Interviewer: The target is a helicase associated domain protein from Streptomyces, possibly a single domain of it: QAPPQPAGRAARQKRQLDHGLAAVEAFRAREGHLDIRQRDTVTLDGEEFKVGQWLNNLRKRWDTLPEDHLQAVTAAGLTPLAQPAHPTSP

The starting binder is a nanobody, numbered sequentially along its chain: QVQLQESGGGLVQAGGSLRLSCAASGNISSLNGMGWYRQAPGKEREFVAAIFSGGYTAYADSVKGRFTISRDNAKNTVYLQMNSLKPEDTAVYYCASASQSYWGQGTQVTVSS

In silico complex, binder last:
């Protein structure tokens, strides 16, 4: 996915980002915080969404996010890395 | 800055319906979604429903199948259609941004038996 993508693909990828962000906000609405763990899920439109796995994958590609995606995830309160008590723990 | 204004609350008999509206103004392009929360006397505020960018929705289990959230982007307004109302739905209903950074003043919904 290194080369520039066609306009239709870019729109689809933004809709996919918006889907995950909706899940993050649904988690926040339910839980009152954004400490999303890998196994956490939410229900959107009647379907389970694996928001924990989605967030982990987002963080793996954080440094390559397009500027508009980066602005959106930052505005939602997400950070590039989870903040463990000890940073060397796998 | 965003301002949120609720309307549509009132008194209704059990089994009845109400539609709440939340009009948003100000820098609304920064909002990723909007939703409804409610607080009954002596209880903690609880999530009711939300609608997000892309049109995705989420509902609390207690209202699923009875309440429907929708959005009219031309009017910058979010609606909560509340059907089959029960006395336990009695609460002050608040509109809020999905980030919970902006809140309306609340509108009272009272469901009598």
């Amino acid at each position: 996915q290194a080369p520039p993508q066609p306009a239709g693909r870019a729109a689809r990828q933004k809709r996919q980002l918006d889907h995950g962000l909706a899940a993050v906000e649904a988690f926040r609405a339910r839980e009152g915080h954004l400490d999303i763990r890998q196994r956490d899920t939410v229900t959107l439109d009647g379907e389970e969404f694996k928001v924990g796995q989605w967030l982990n994958n987002l963080r793996k590609r954080w440094d390559t996010l397009p500027e508009d995606h980066l602005q959106a995830v930052t505005a939602a309160g997400l950070t590039p890395l989870a903040q463990p008590a000890h940073p060397t723990s796998p | 800055q965003v301002q949120l204004q609720e309307s549509g609350g009132g008194l209704v008999q059990a089994g009845g319906s109400l539609r709440l509206s939340c009009a948003a103004s100000g820098n609304i392009s920064s909002l990723n979604g909007m939703g409804w929360y409610r607080q009954a006397p002596g209880k903690e505020r609880e999530f009711v429903a939300a609608i997000f960018s892309g049109g995705y929705t989420a509902y609390a289990d207690s209202v699923k199948g009875r309440f429907t959230i929708s959005r009219d982007n031309a009017k910058n307004t979010v609606y909560l259609q509340m059907n089959s109302l029960k006395p336990e739905d009695t609460a002050v209903y608040y509109c809020a941004s999905a980030s919970q950074s902006y809140w309306g003043q609340g509108t009272q919904v009272t469901v009598s038996s």

Designer: All structures and effects on binding here are predictions, not measurements, and may be mistaken.

Interviewer: What does Phe52→Thr, in the binder's CDR2 loop, do?

Designer: Predicted affinity falls sharply. Phe52 lies against the target's Ala22, Glu25, Ala26 and Leu44, whereas the mutant has no reliable placement. A small, polar side chain may suit this largely nonpolar patch poorly. Phe52 stays.

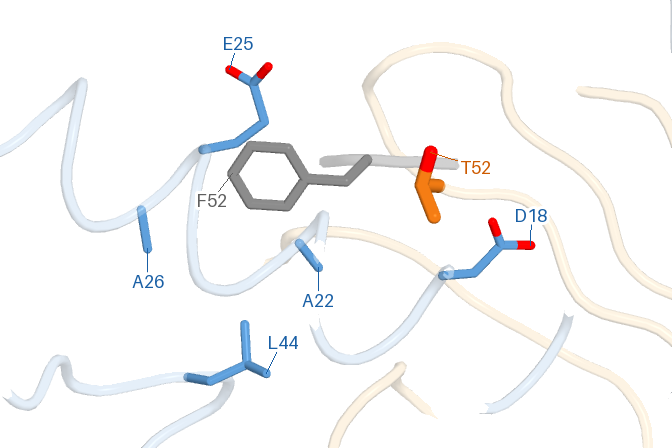
Phe52→Thr, with the old side chain in gray, the new one in orange, and target residues including Ala22, Glu25, Ala26 and Leu44 in blue. In every panel, a dashed line is a polar contact in that particular model; the text goes by what most predictions agree on, which may be fewer bonds.

Interviewer: And Ser99→Asp, in CDR3?

Designer: It is predicted to improve binding and is carried forward. Both side chains only graze the target's Glu25 and Arg28, so the contacts don't explain the gain. Attraction between the new negative charge and Arg28 is one possibility.

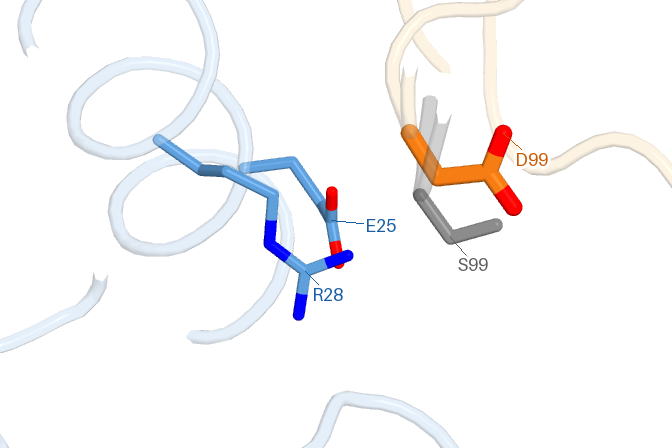
Ser99→Asp beside target Glu25 and Arg28.

Interviewer: How does Ala58→Met in CDR2 fare on that background?

Designer: It is computed to be highly unfavorable, so alanine remains. Ala58 sits just within reach of target Ala26, Thr43 and Leu44. With methionine no convincing complex emerges, perhaps because the longer side chain lacks room.

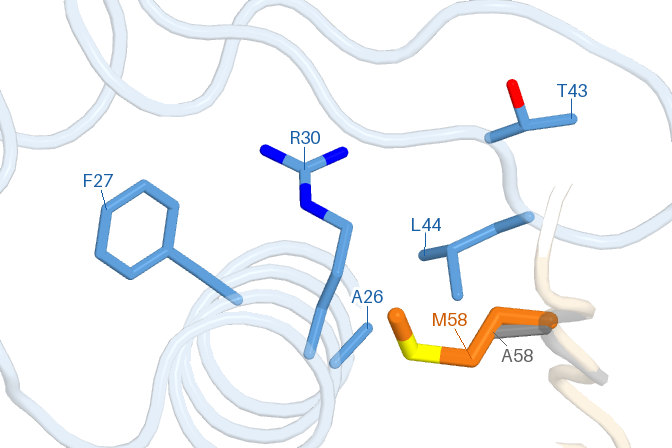
Ala58→Met laid onto the earlier design's pose, near target Ala26, Phe27, Arg30, Thr43 and Leu44.

Interviewer: What about Thr57→Pro, next door?

Designer: It is predicted to weaken binding greatly and is dropped. Thr57 hydrogen-bonds to Asp45, in a target loop, through backbone and side chain alike. Proline has neither a backbone NH nor a hydroxyl, which may be why the mutant cannot be placed with confidence.

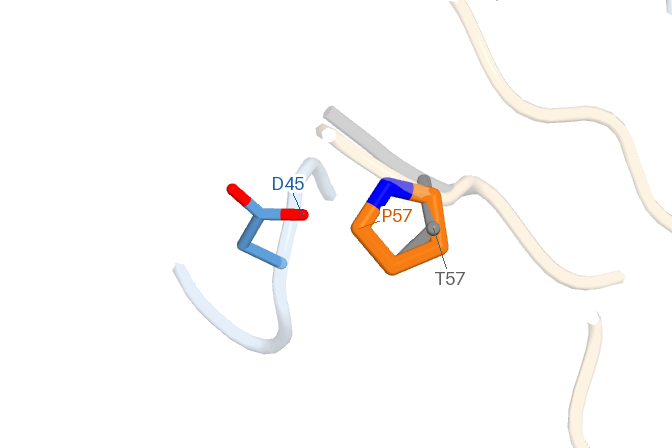
Thr57→Pro laid onto the earlier design's pose, with target Asp45.

Interviewer: What happens with Asn32→Pro, in CDR1?

Designer: Predicted affinity rises sharply. Asparagine only brushes target Glu25, while proline rests against it. The binder's framework Tyr37 gains a hydrogen bond to the backbone of target Ala29, its Tyr56 reaches target Leu44, and its Phe52 trades target Ala22 for Ala29. Proline restricts the backbone and may hold the loop in a shape that fits. The best design so far is now Asn32→Pro/Ser99→Asp.

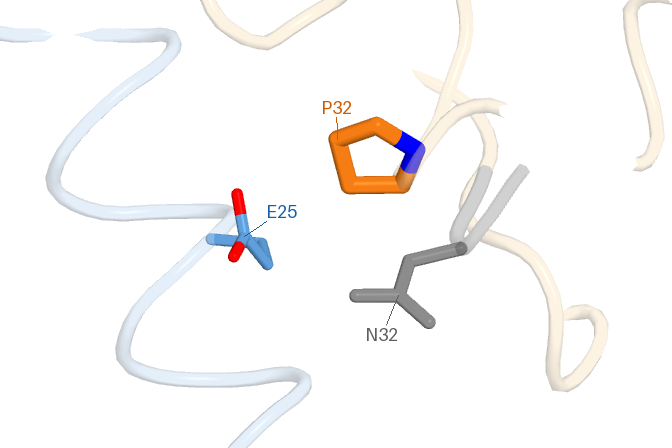
Asn32→Pro beside target Glu25.

Interviewer: What does Gln100→Arg do in CDR3?

Designer: Predicted affinity is about the same, so glutamine stays. Gln100 hydrogen-bonds to the target backbone at Arg28 and Ala29. Arginine bonds at Ala29 and Arg30 instead and lies against Gly32, apparently an even exchange.

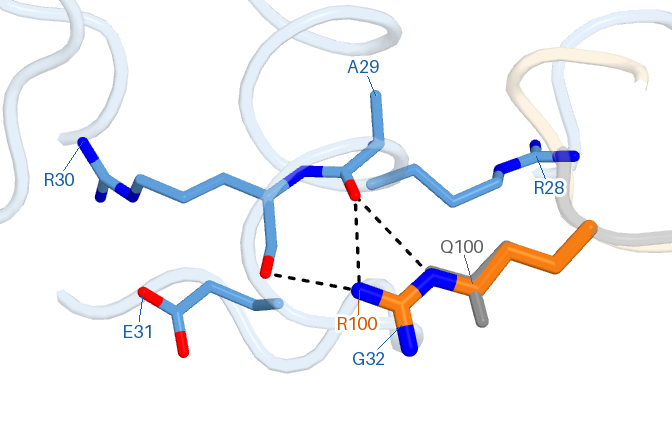
Gln100→Arg with the target stretch from Arg28 to Gly32.

Interviewer: And Thr57→Leu?

Designer: This change is predicted to impair binding and is not kept. The backbone bonds to target Asp45 survive, but leucine cannot make threonine's side-chain bond, a likely cost. Elsewhere, binder Tyr56 loses contact with Asp45 and binder Gln100 loses its bond to target Ala29, although binder Phe52 regains target Ala22.

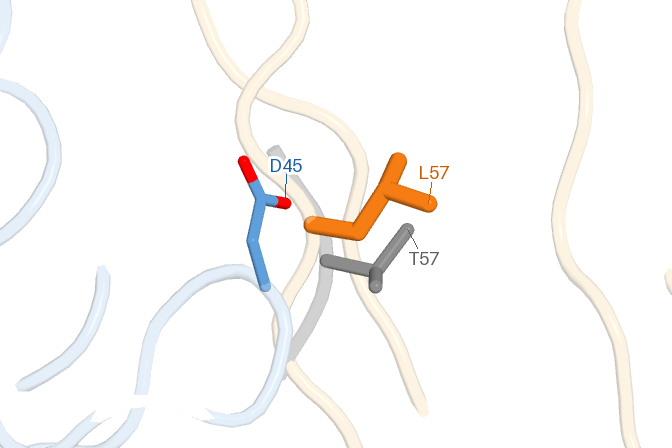
Thr57→Leu beside target Asp45.

Interviewer: How does Ala98→Asn in CDR3 turn out?

Designer: It is computed to be strongly unfavorable. Ala98 lightly touches target Arg28 and Ala29, whereas asparagine presses against Glu25 and the binder shifts. Its Pro32 leaves target Glu25 and its Tyr37 leaves target Ala29, while its Phe52 and Tyr56 pick up contacts earlier in the target's sequence. The larger side chain may push the binder out of position, and alanine stays.

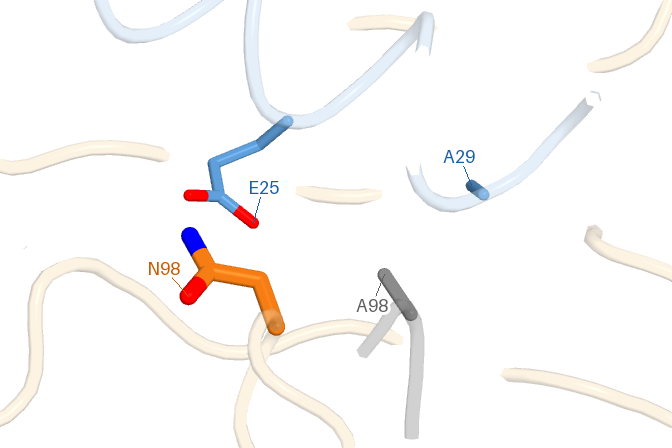
Ala98→Asn with target Glu25 and Ala29.

Interviewer: What about Thr57→Asn?

Designer: Predicted affinity falls steeply, so threonine is retained. Again the backbone bonds to target Asp45 persist without the side-chain bond, and binder Asp99 also loses the contact it now has with target Arg28. Polarity alone seems insufficient, and the placement of threonine's hydroxyl may be what matters. The contacts don't clearly explain why asparagine fares worse than leucine.

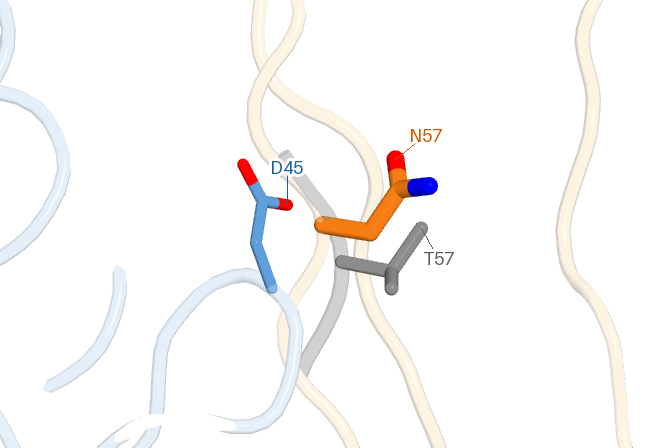
Thr57→Asn beside target Asp45.

Interviewer: And Pro32→Leu, in CDR1?

Designer: That is predicted to weaken binding, and proline stays. Leucine keeps the contact with target Glu25 and adds Ala76, and binder Phe52 regains target Ala22, but binder Tyr37 loses its hydrogen bond to target Ala29. That bond is also absent with Asn32, suggesting that proline helps through loop shape more than through nonpolar surface.

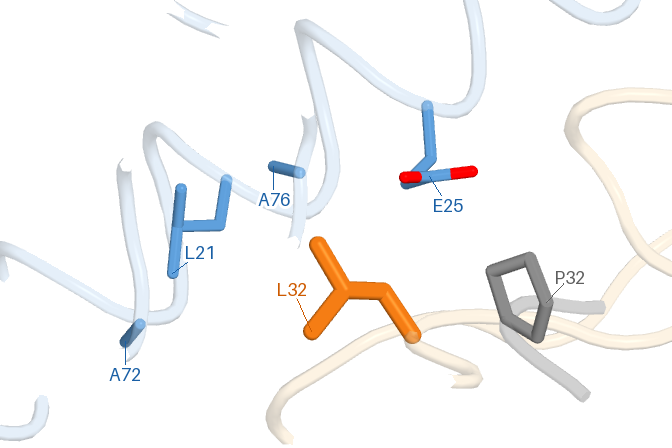
Pro32→Leu with target Leu21, Glu25, Ala72 and Ala76.

Interviewer: What does Phe52→Glu do?

Designer: It is predicted to impair binding severely and is set aside. In the best design so far, Phe52 covers target Glu25, Ala26, Ala29 and Leu44. Glutamate meets Ala22, Glu25 and Ala26, even hydrogen-bonding to the Ala26 backbone, but brings its negative charge close to that of Glu25. Repulsion and the cost of burying a charge probably outweigh the new bond.

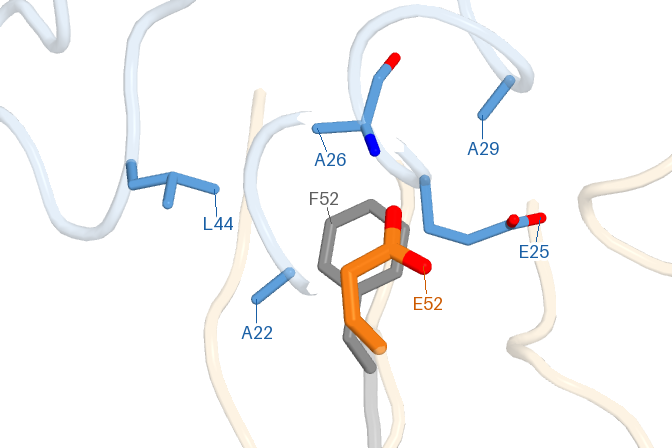
Phe52→Glu among target Ala22, Glu25, Ala26, Ala29 and Leu44.

Interviewer: How about Gly55→Ser, in CDR2?

Designer: It is computed to be roughly neutral, and glycine is kept. Either residue only skims target Asp45. Binder Tyr37 loses its packing against target Ala29, and binder Gln100 its bond to that residue, with no evident net cost.

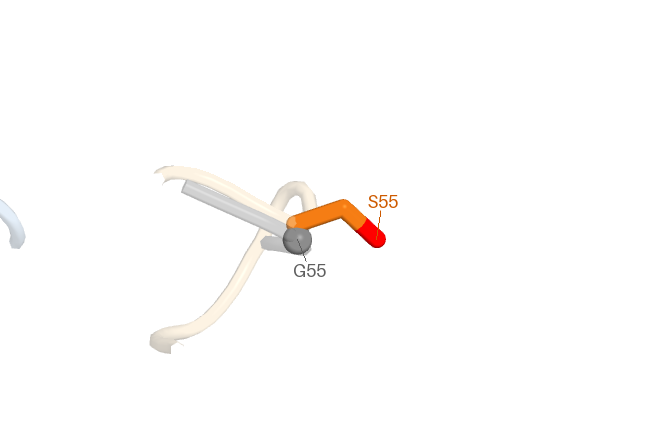
Gly55→Ser, with no target residue near enough to be drawn.

Interviewer: And its neighbor, Tyr56→Val?

Designer: Predicted affinity falls a long way, so tyrosine remains. Tyr56 spans His19 and Ala22 on the target's helix as well as its Leu44 and Asp45. Valine is probably too short to bridge them, and the mutant finds no dependable binding position.

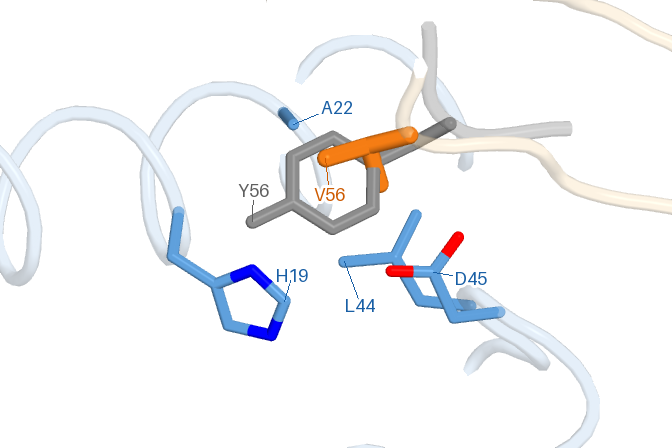
Tyr56→Val with target His19, Ala22, Leu44 and Asp45.

Interviewer: What comes of Ala50→Pro, at the start of CDR2?

Designer: The change is computed to be very unfavorable and is discarded. Ala50 makes only a glancing contact with target Ala29, yet the mutant yields no trustworthy complex. Proline may distort the strand leading into the loop, though the contacts cannot establish that.

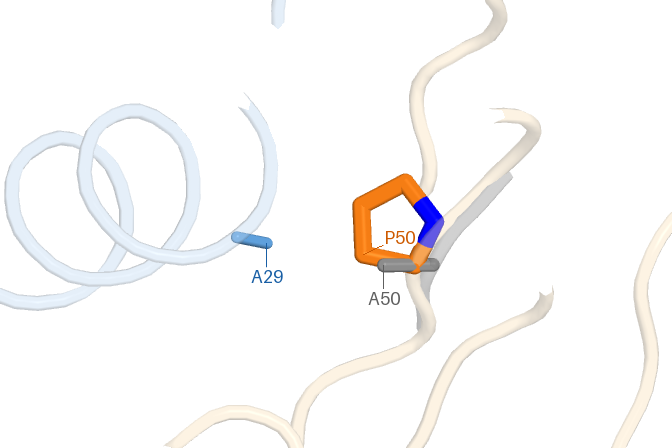
Ala50→Pro laid onto the earlier design's pose, with target Ala29.

Interviewer: What about Asp99→Phe, in CDR3?

Designer: It is predicted to weaken binding greatly. Aspartate lies against target Arg28. With phenylalanine the binder docks differently, and residue 99 meets target Leu21, Val24, Glu25 and Ala76, its backbone bonding to Glu25. These new contacts apparently fail to make up for the lost arrangement, and Asp99 stays.

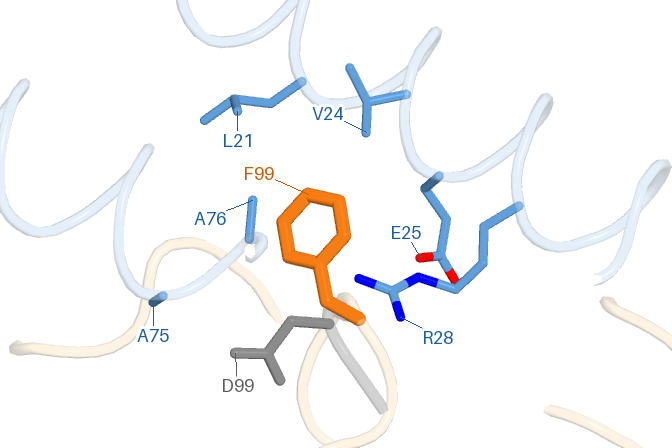
Asp99→Phe with the old binder laid onto the new pose, near target Leu21, Val24, Glu25, Arg28 and Ala76.

Interviewer: And Phe52→Val?

Designer: This mutant is predicted to strengthen binding greatly and becomes the best design so far. Valine keeps target Glu25 and Ala26, gives up Ala29 and Leu44, and gains Ala22. Binder Ser53 now hydrogen-bonds to Glu25 through backbone and side chain, and binder Ala98 bonds backbone to backbone with Ala29. A compact nonpolar residue may let the loops settle closer to the helix. Threonine is similar in size, so its hydroxyl may account for its poor showing, though that mutant also lacks Pro32 and Asp99.

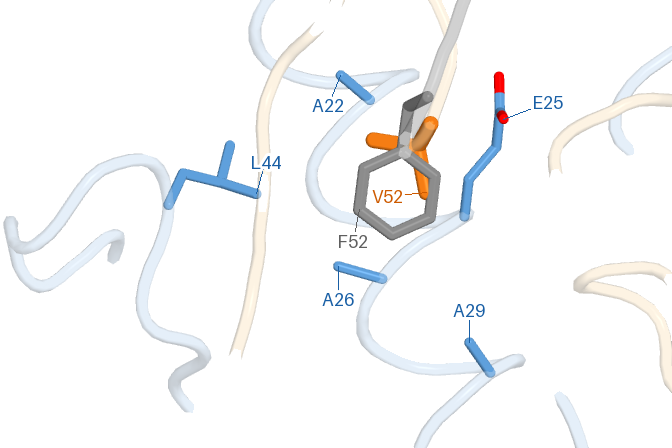
Phe52→Val among target Ala22, Glu25, Ala26, Ala29 and Leu44.

Interviewer: Which design is best overall?

Designer: Asn32→Pro/Phe52→Val/Ser99→Asp, which has a confidently modelled interface and a predicted affinity far above that of the start: QVQLQESGGGLVQAGGSLRLSCAASGNISSLPGMGWYRQAPGKEREFVAAIVSGGYTAYADSVKGRFTISRDNAKNTVYLQMNSLKPEDTAVYYCASADQSYWGQGTQVTVSS

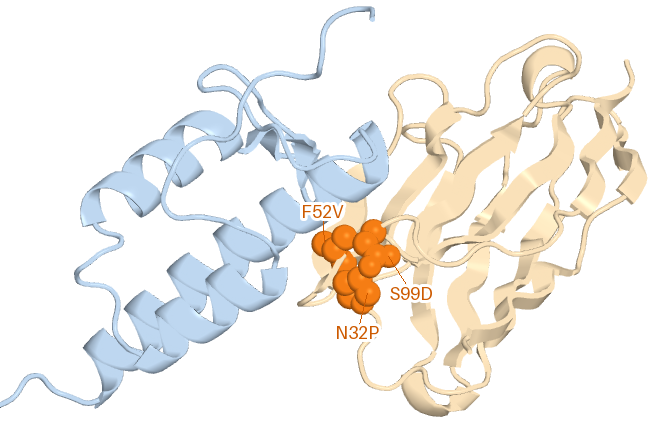
The final complex, with the target in pale blue, the binder in pale orange and the side chains that differ from the start as orange spheres.

Interviewer: What does this target want from a binder?

Designer: The predictions favor a close fit along the target's helix from His19 to Arg30, together with a hold on its Leu44 and Asp45. On the binder, compact nonpolar Val52 and rigid Pro32 meet the helix, Ser53 offers hydrogen bonds to target Glu25, and the framework aromatics Tyr37 and Phe47 cover target Ala29. The large ring of binder Tyr56 bridges the two regions, while Thr57 supplies a backbone and hydroxyl that suit target Asp45. In CDR3, they favor a small Ala98, an acidic Asp99 beside target Arg28, and a hydrogen-bond donor, glutamine or arginine, at 100.

They disfavor the polar or acidic residues tried at binder position 52, a short side chain at 56, losing the hydroxyl at 57, and added bulk at 58, 98 or 99. Proline depends on its setting: it is favored at 32 but strongly disfavored at 50 and 57.